How does a binder grip a helical surface where charged side chains sit right beside aromatic rings? Charges are costly to take out of water unless they find partners, while rings are readily covered by other nonpolar groups. That is the problem posed by this site on a YlxR domain-containing protein from Cyanophyceae, and our binder is a nanobody. Every structure and binding effect here comes from computation, not from experiment.

Target sequence: MKTNYRRCLSCRRIAPKSEFLRIIRVHPSKTIQLDQGMGRSAYVCPCASCLKTAQHKNRLGRALKVKIPDDIYDQLWERVKNVS

Starting nanobody: QVQLVESGGGSVQAGGSLRLSCAASGSIASLFATGWFRQAPGKEREGVAALGFGDGSTYYADSVKGRFTVSLDNAKNTVYLQMNSLKPEDTALYYCAARDYYSSKRLDPSKYDYWGQGTQVTVSA

Predicted complex (target, then binder):
């Protein structure tokens, strides 16, 4: 995979990383944040269907190996709600 | 493009039961959650119960826990609110609402964009 390309956690689409929402488990604190930070990361298309799948099936929690706080989902959904 | 129509309201004596229905139509595949809200005269609209479509999770206001149950019939695209052990303070106009996104504020009416017209519930002493 090209250096700046990533794969959506939900639909598996491959695209430049800038096209995705990025969720980071920050090393070493293991806190969860969006967009920037160093640590294990997951990428999700900024669309309702992909976000719904990532949340409903707990794919995001499994990918980051951590419980995802509700406020992270609130932030993600605010991004998607305003895009349409 | 979601239409919600409530039914099942009416008058009942304290201790009685009613079941409200909310029939959903239109583009319902995008819905994330539904909720029941109520408004008594002179008071603000308040959340009563909510249900997540995908995971079936349910949430209730403390004032109705143990007495009210929200449920979904996918085949009929209908959400129900079973109200048992009704009290005069449950008297209100009851609304069904829906949203097509997630929010942790499950009983906050400002987080719901689709609303029905309401059905009256009156509980006499």
């Amino acid at each position: 995979m090209k250096t700046n390309y990533r794969r959506c956690l939900s639909c598996r689409r491959i695209a430049p990383k800038s096209e995705f929402l990025r969720i980071i488990r920050v090393h070493p604190s293991k806190t969860i944040q969006l967009d920037q930070g160093m640590g294990r990361s997951a990428y999700v298309c900024p669309c309702a269907s992909c976000l719904k799948t990532a949340q409903h099936k707990n794919r995001l929690g499994r990918a980051l190996k951590v419980k995802i706080p509700d406020d992270i989902y609130d932030q993600l959904w605010e991004r998607v709600k305003n895009v349409s | 493009q979601v239409q919600l129509v409530e039914s099942g309201g009416g008058s009942v004596q304290a201790g009685g039961s009613l079941r409200l229905s909310c029939a959903a139509s239109g583009s319902i595949a995008s819905l994330f959650a539904t909720g029941w809200f109520r408004q008594a005269p002179g008071k603000e609209r308040e959340g009563v119960a909510a249900l997540g479509f995908g995971d079936g999770s349910t949430y209730y206001a403390d004032s109705v826990k143990g007495r009210f149950t929200v449920s979904l019939d996918n085949a009929k695209n209908t959400v129900y609110l079973q109200m048992n052990s009704l009290k005069p303070e449950d008297t209100a106009l009851y609304y069904c609402a829906a949203r097509d996104y997630y929010s942790s504020k499950r009983l906050d009416p400002s987080k719901y964009d689709y609303w029905g017209q309401g059905t009256q519930v009156t509980v006499s002493a």

Numbering runs sequentially along each chain, with no antibody scheme. At the start, the binder's Phe32 in CDR1 and Tyr101 and Tyr102 in CDR3 gather around the target's Trp77. Further along CDR3, Ser104 hydrogen-bonds to the target's Asp74, and Arg106 forms a salt bridge with its Asp70. Each trial mutates the best binder so far, called the parent.

What does F32W+G54I+Y102F do to the starting design? Phe32 rests on the target's Lys52 and Trp77, and Gly54 in CDR2 grazes its His56. Tyr102 lies against the target's Gln55, Tyr73 and Trp77 and hydrogen-bonds to its Asp70.

Prediction: affinity is much higher, and this becomes the parent. Trp32 additionally reaches the target's Gln55, Ile54 packs against His56, and Phe102 keeps the ring contacts, now touching Asp70 without a hydrogen bond. Extra nonpolar contact may explain the gain, but this trial cannot divide the credit.

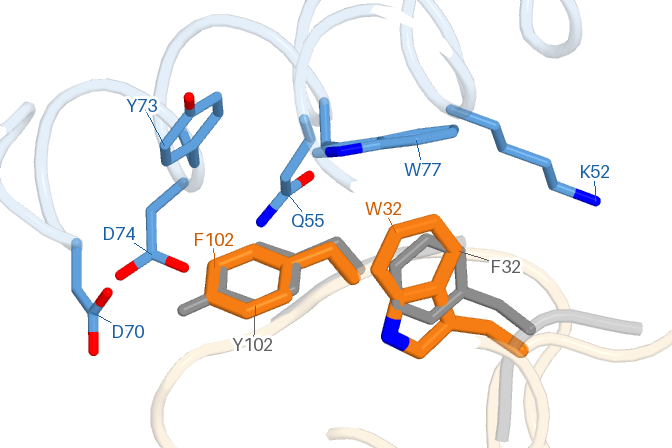
Y102F and F32W near target Lys52, Gln55, Asp70, Tyr73 and Trp77, with old side chains gray, new ones orange and target residues blue. The close-ups each come from a single predicted structure, whose polar contacts are dashed; only those that persist from model to model count as bonds in the text.

How does D100N+F102L+S103A fare, all in CDR3? Asp100 brushes the target's Lys52 and Ser103 its Asp74, while Phe102 sits against its Gln55, Asp70, Tyr73 and Trp77.

Prediction: the variant ranks far lower, with no reliable placement on the target. A charge, a ring and a hydroxyl disappear together, so the cause is open.

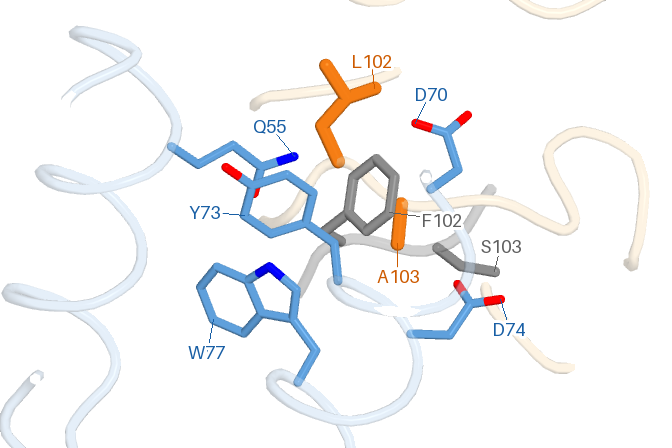
F102L and S103A beside target Gln55, Asp70, Tyr73, Asp74 and Trp77.

What about F102L alone, which puts a branched side chain where the ring meets the target's Tyr73 and Trp77?

Prediction: this mutation is very harmful by itself, and the binding mode becomes uncertain. Leucine is also hydrophobic, so the site probably needs the breadth and flatness of a ring.

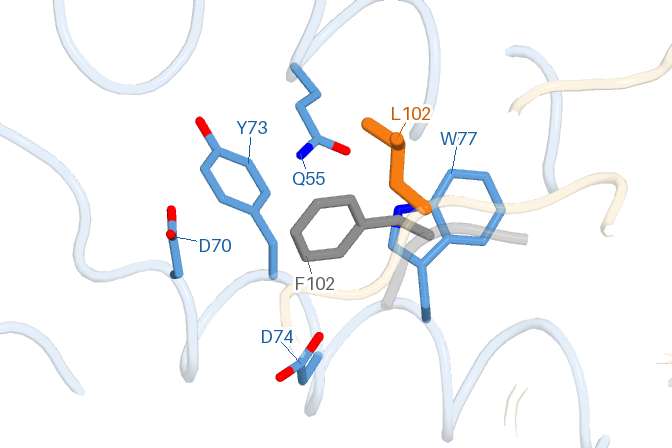
F102L among target Gln55, Asp70, Tyr73, Asp74 and Trp77.

Next door, Ser103 has only glancing contact with the target's Asp74. What follows from S103P?

Prediction: binding is much worse, and no convincing complex emerges. So faint a contact hardly explains that. Proline restricts the backbone and removes an amide hydrogen, which may distort the loop between Phe102 and Ser104.

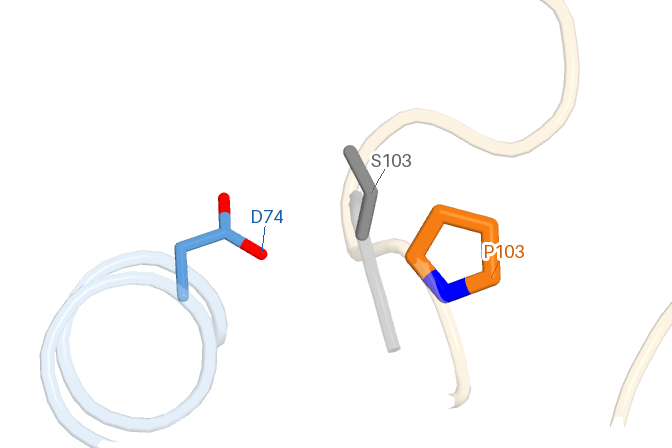
S103P next to target Asp74.

Trp32 covers the target's Lys52, Gln55 and Trp77. What happens when W32F restores the starting residue?

Prediction: the rank is essentially unchanged, and the parent keeps Trp32. Phenylalanine gives up the target's Gln55 but retains Lys52 and Trp77. The first trial's gain therefore seems to come mainly from Ile54, Phe102 or both.

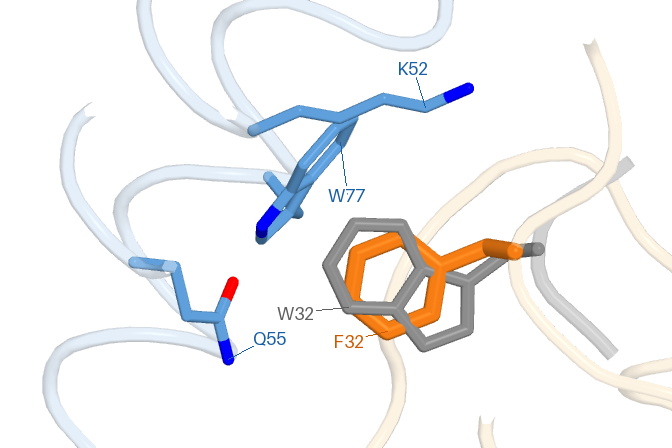
W32F against target Lys52, Gln55 and Trp77.

Where does S30G+W32D+Y101K lead? Ser30 in CDR1 skims the target's Lys52, Trp32 packs on its Lys52, Gln55 and Trp77, and Tyr101 lies along its Trp77 and Lys81.

Prediction: affinity falls steeply, and the nanobody finds no settled position. Charges replace rings that cover the target's Trp77, and Lys101 may repel its Lys81, though neither effect is isolated.

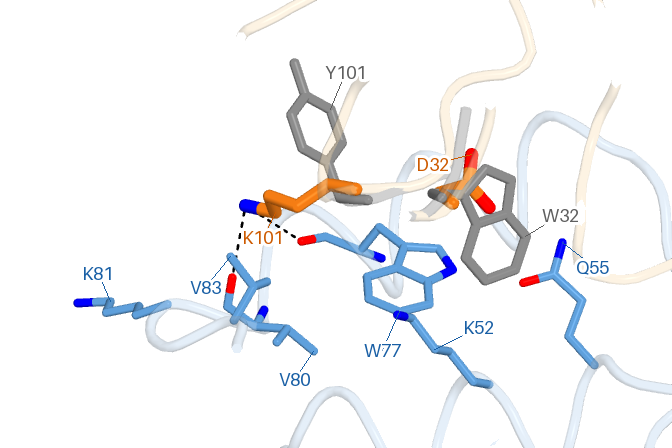
Y101K and W32D near target Lys52, Gln55, Trp77, Val80 and Lys81.

Methionine is nonpolar and flexible. How does F102M compare with the ring that lies against the target's Gln55, Asp70, Tyr73 and Trp77?

Prediction: it binds far worse, with no trustworthy pose. Like leucine, methionine apparently cannot stand in for a rigid aromatic face.

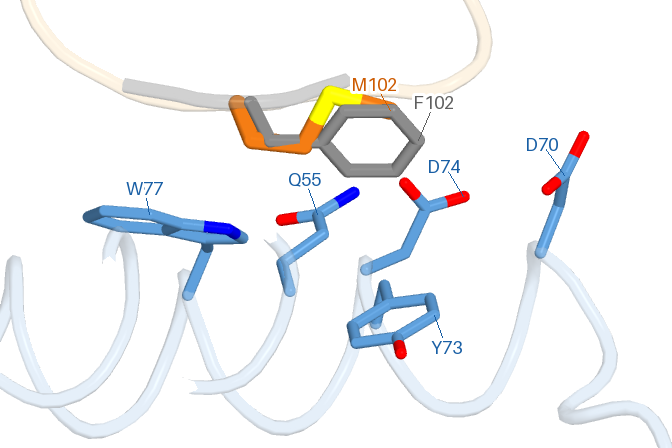
F102M beside target Gln55, Asp70, Tyr73, Asp74 and Trp77.

And W32D+D55N+F102M? Trp32 and Phe102 both touch the target's Gln55 and Trp77, whereas the binder's Asp55 in CDR2 has no lasting contact.

Prediction: the combination is strongly harmful and leaves the pose unresolved. F102M does as much alone, so we learn little about its companions.

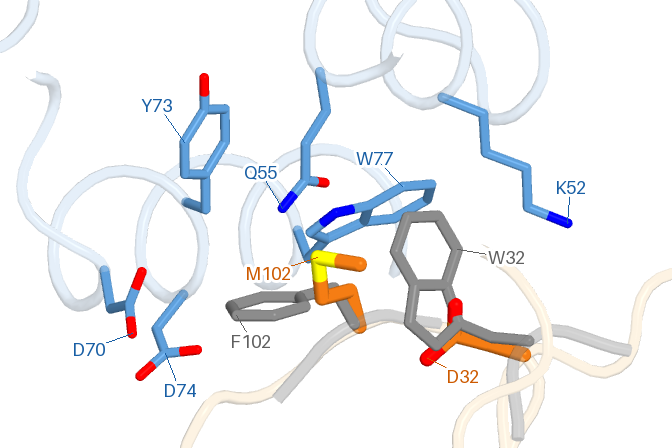
F102M and W32D with target Lys52, Gln55, Asp70, Tyr73 and Trp77.

What should we expect of I28T+Y101K+F102Y? Ile28 in CDR1 makes no steady contact, Tyr101 rests on the target's Trp77 and Lys81, and Phe102 meets its Gln55, Asp70, Tyr73 and Trp77.

Prediction: it ranks well below the parent, without a dependable pose. The starting design docks with Tyr102, which makes Lys101 a suspect, but the hydroxyl may cost something too.

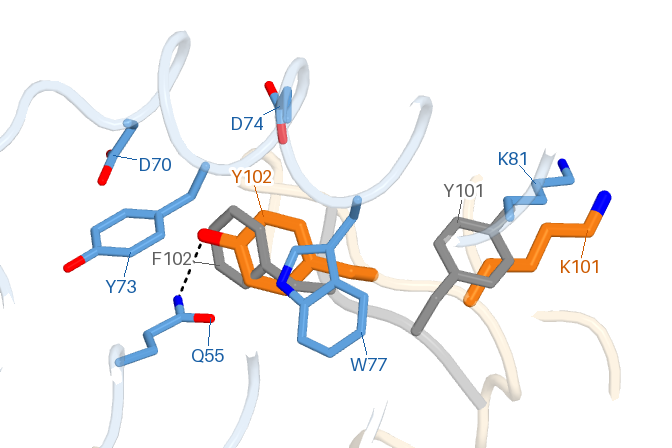
F102Y and Y101K near target Asp70, Tyr73, Trp77 and Lys81.

How does S30D+I54G+F102Y turn out? Ser30 lightly touches the target's Lys52, Ile54 leans on its His56, and Phe102 lies by its Asp70, Tyr73 and Trp77.

Prediction: affinity is much lower. Asp30 makes a backbone hydrogen bond to the target's Lys52 and Tyr102 regains the bond to Asp70, while Gly54 nearly loses His56. The added bonds apparently fail to make up for the other changes, perhaps because polar groups must shed water to form them.

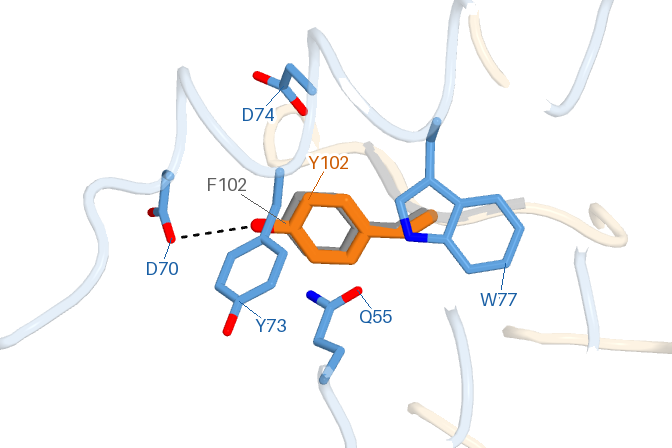
F102Y among target Gln55, Asp70, Tyr73, Asp74 and Trp77.

What comes of I54M+F102V+S104R? Ile54 contacts the target's His56, and Phe102 its Tyr73 and Trp77. Ser104 touches the target's Asp70 and bonds to its Asp74 through both backbone and side chain.

Prediction: these mutations hurt greatly, and no clear binding mode remains. Losing the ring at 102 could suffice. Arginine complements aspartates in charge but may be too bulky for serine's place.

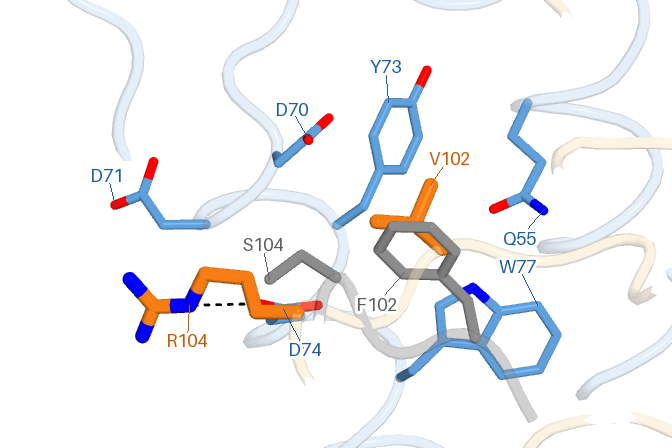
F102V and S104R near target Asp70, Tyr73, Asp74 and Trp77.

Tyr101 lies on the target's Trp77 and Lys81. What difference does the larger ring of Y101W make?

Prediction: the swap is harmless but brings no clear gain, so Tyr101 stays. Tryptophan touches the same residues, suggesting that either ring covers the available surface.

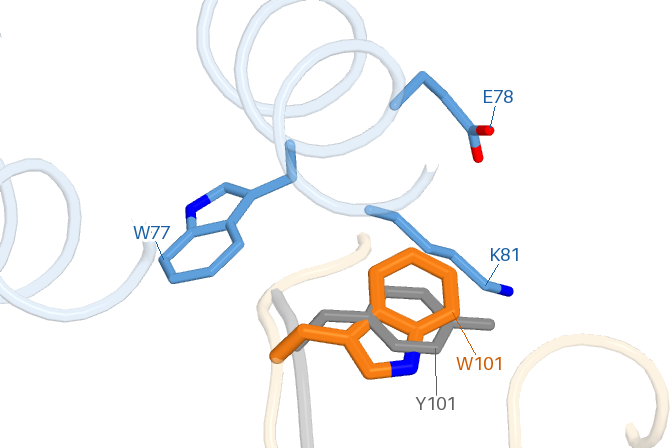
Y101W beside target Trp77, Glu78 and Lys81.

How about Y101F+F102S+S104G? Tyr101 and Phe102 share the target's Trp77, and Ser104 hydrogen-bonds to its Asp74.

Prediction: binding is far worse, and the placement is unreliable. Ser102 removes a ring that already appears necessary, and Gly104 removes a bonding hydroxyl. Phe101 cannot be judged in this company.

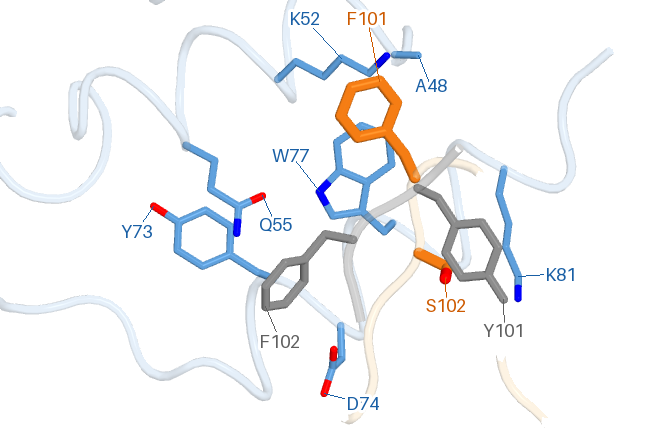
F102S and Y101F, with the variant laid onto the parent's pose, near target Lys52, Gln55, Tyr73, Trp77 and Lys81.

Asp100 only just reaches the target's Lys52. What is the effect of D100W?

Prediction: affinity is higher, and this variant becomes the parent. Trp100 packs against the target's Ala48, Trp77, Val80 and Lys81. The indole probably helps by covering a largely nonpolar patch, including the hydrocarbon stem of the lysine, that aspartate leaves unused.

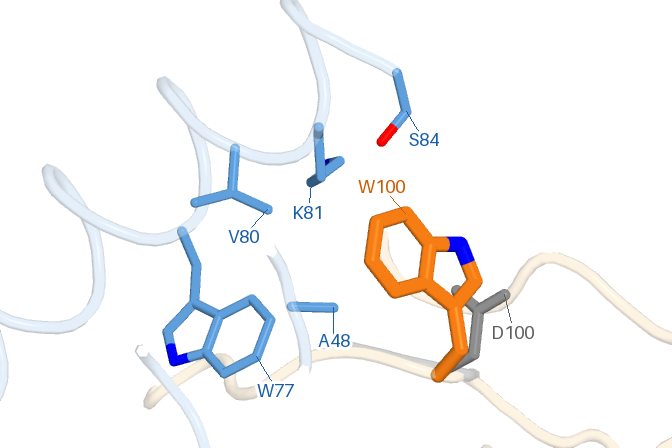
D100W with target Ala48, Trp77, Val80, Lys81 and Ser84.

From this parent, what does I28T+G52D+W100E give? Neither Ile28 nor the binder's Gly52 in CDR2 keeps up contact with the target, while Trp100 covers its Ala48, Trp77, Val80 and Lys81.

Prediction: the design ranks much lower. None of the new residues holds a contact, so the patch is vacated. That is the likeliest cause, although Asp52 could also disturb the binder's own loop.

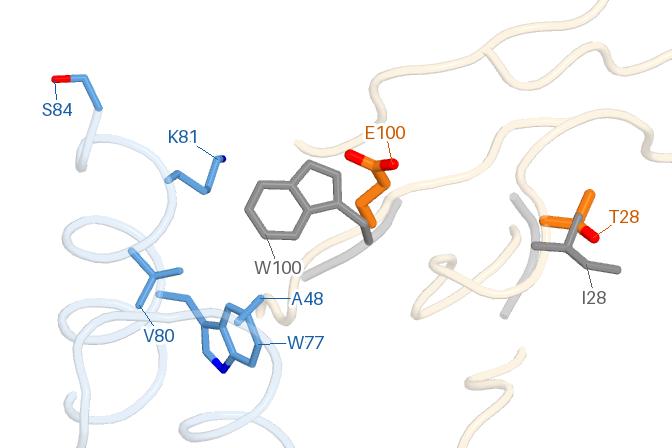
W100E and I28T, shown with target Ala48, Trp77, Val80 and Lys81.

What happens with W32Y+I54T+K111A? Trp32 meets the target's Lys52, Gln55 and Trp77, and Ile54 now contacts both its Lys52 and His56. Lys111 in CDR3 grazes the target's Glu78.

Prediction: affinity drops sharply. Tyr32 keeps the target's Lys52 and Trp77 and hydrogen-bonds to Gln55 and His56, Thr54 retains only His56, and Ala111 has no steady partner. Phe102 picks up the target's Asp74, but Trp100 loses Ala48, Trp77 and Lys81. The binder seems to shift, trading valuable packing for polar contacts.

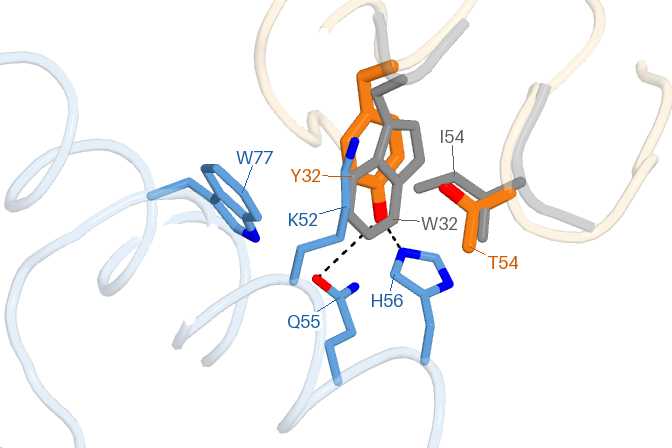
W32Y and I54T beside target Lys52, Gln55, His56 and Trp77.

With Trp100 present, how does W32F+I54G+F102Y compare? It restores the starting residues where Trp32 and Phe102 touch the target's Gln55 and Trp77, and Ile54 its Lys52 and His56.

Prediction: it binds much worse. Phe32 loses the target's Gln55, Gly54 scarcely reaches His56, and Tyr102 touches Asp74 and bonds to Asp70. Since W32F alone is neutral in the earlier parent, the loss probably lies with position 54, 102 or both.

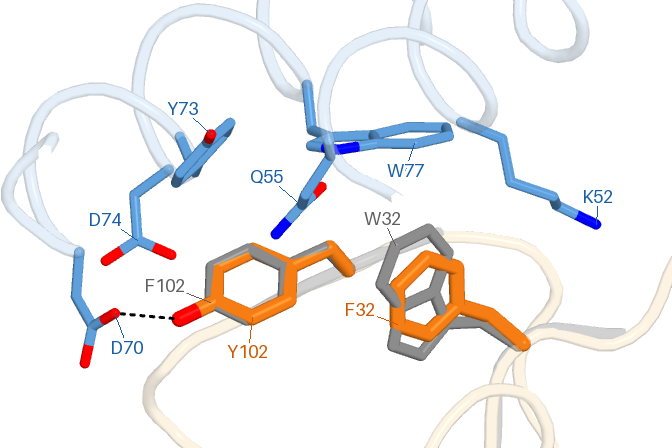
F102Y and W32F near target Lys52, Gln55, Asp70, Tyr73 and Trp77.

What does S30P+L31Y+S104A do? Ser30 and Leu31 in CDR1 both brush the target's Lys52, and Ser104 touches its Asp70 and bonds to its Asp74.

Prediction: the set is very harmful, leaving no credible pose. Alanine cannot make serine's side-chain hydrogen bond, but proline and tyrosine may also reshape CDR1, so the blame is uncertain.

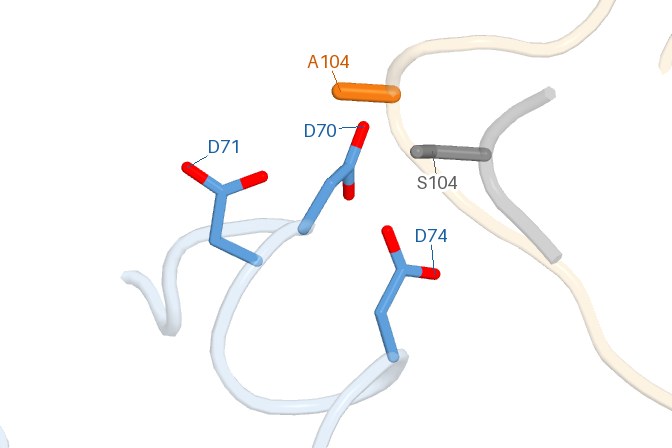
S104A near target Asp70, Asp71 and Asp74.

The best design overall carries F32W+G54I+Y102F+D100W. It is predicted to bind far better than the start, with moderate confidence in the modelled interface.

Final nanobody: QVQLVESGGGSVQAGGSLRLSCAASGSIASLWATGWFRQAPGKEREGVAALGFIDGSTYYADSVKGRFTVSLDNAKNTVYLQMNSLKPEDTALYYCAARWYFSSKRLDPSKYDYWGQGTQVTVSA

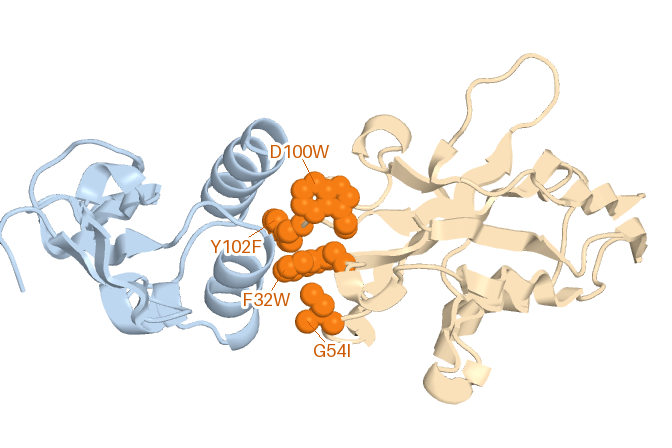
The whole final complex, with the target pale blue, the binder pale orange and side chains that differ from the start as orange spheres.

So what does this target want? The predictions favor aromatic side chains gathered around its Trp77. Binder position 102 is the most demanding one tested, with phenylalanine against the target's Tyr73 and Trp77 preferred to leucine or methionine. Tryptophan at 100 covers the patch by the target's Ala48 and Val80. There is more latitude at 32, where phenylalanine or tryptophan serves, and at 101, where tyrosine or tryptophan does. Isoleucine at 54, against the target's Lys52 and His56, is favored together with Phe102, though their shares are never separated.

At the acidic edge, the best design keeps Ser104 bonded to the target's Asp74 and Arg106 paired with its Asp70, neither tested alone. The predictions argue against proline at 103 and against losing the ring at 102. On the weaker evidence of combined mutations, they also discourage putting charges in place of the other rings or giving up nonpolar packing for extra hydrogen bonds.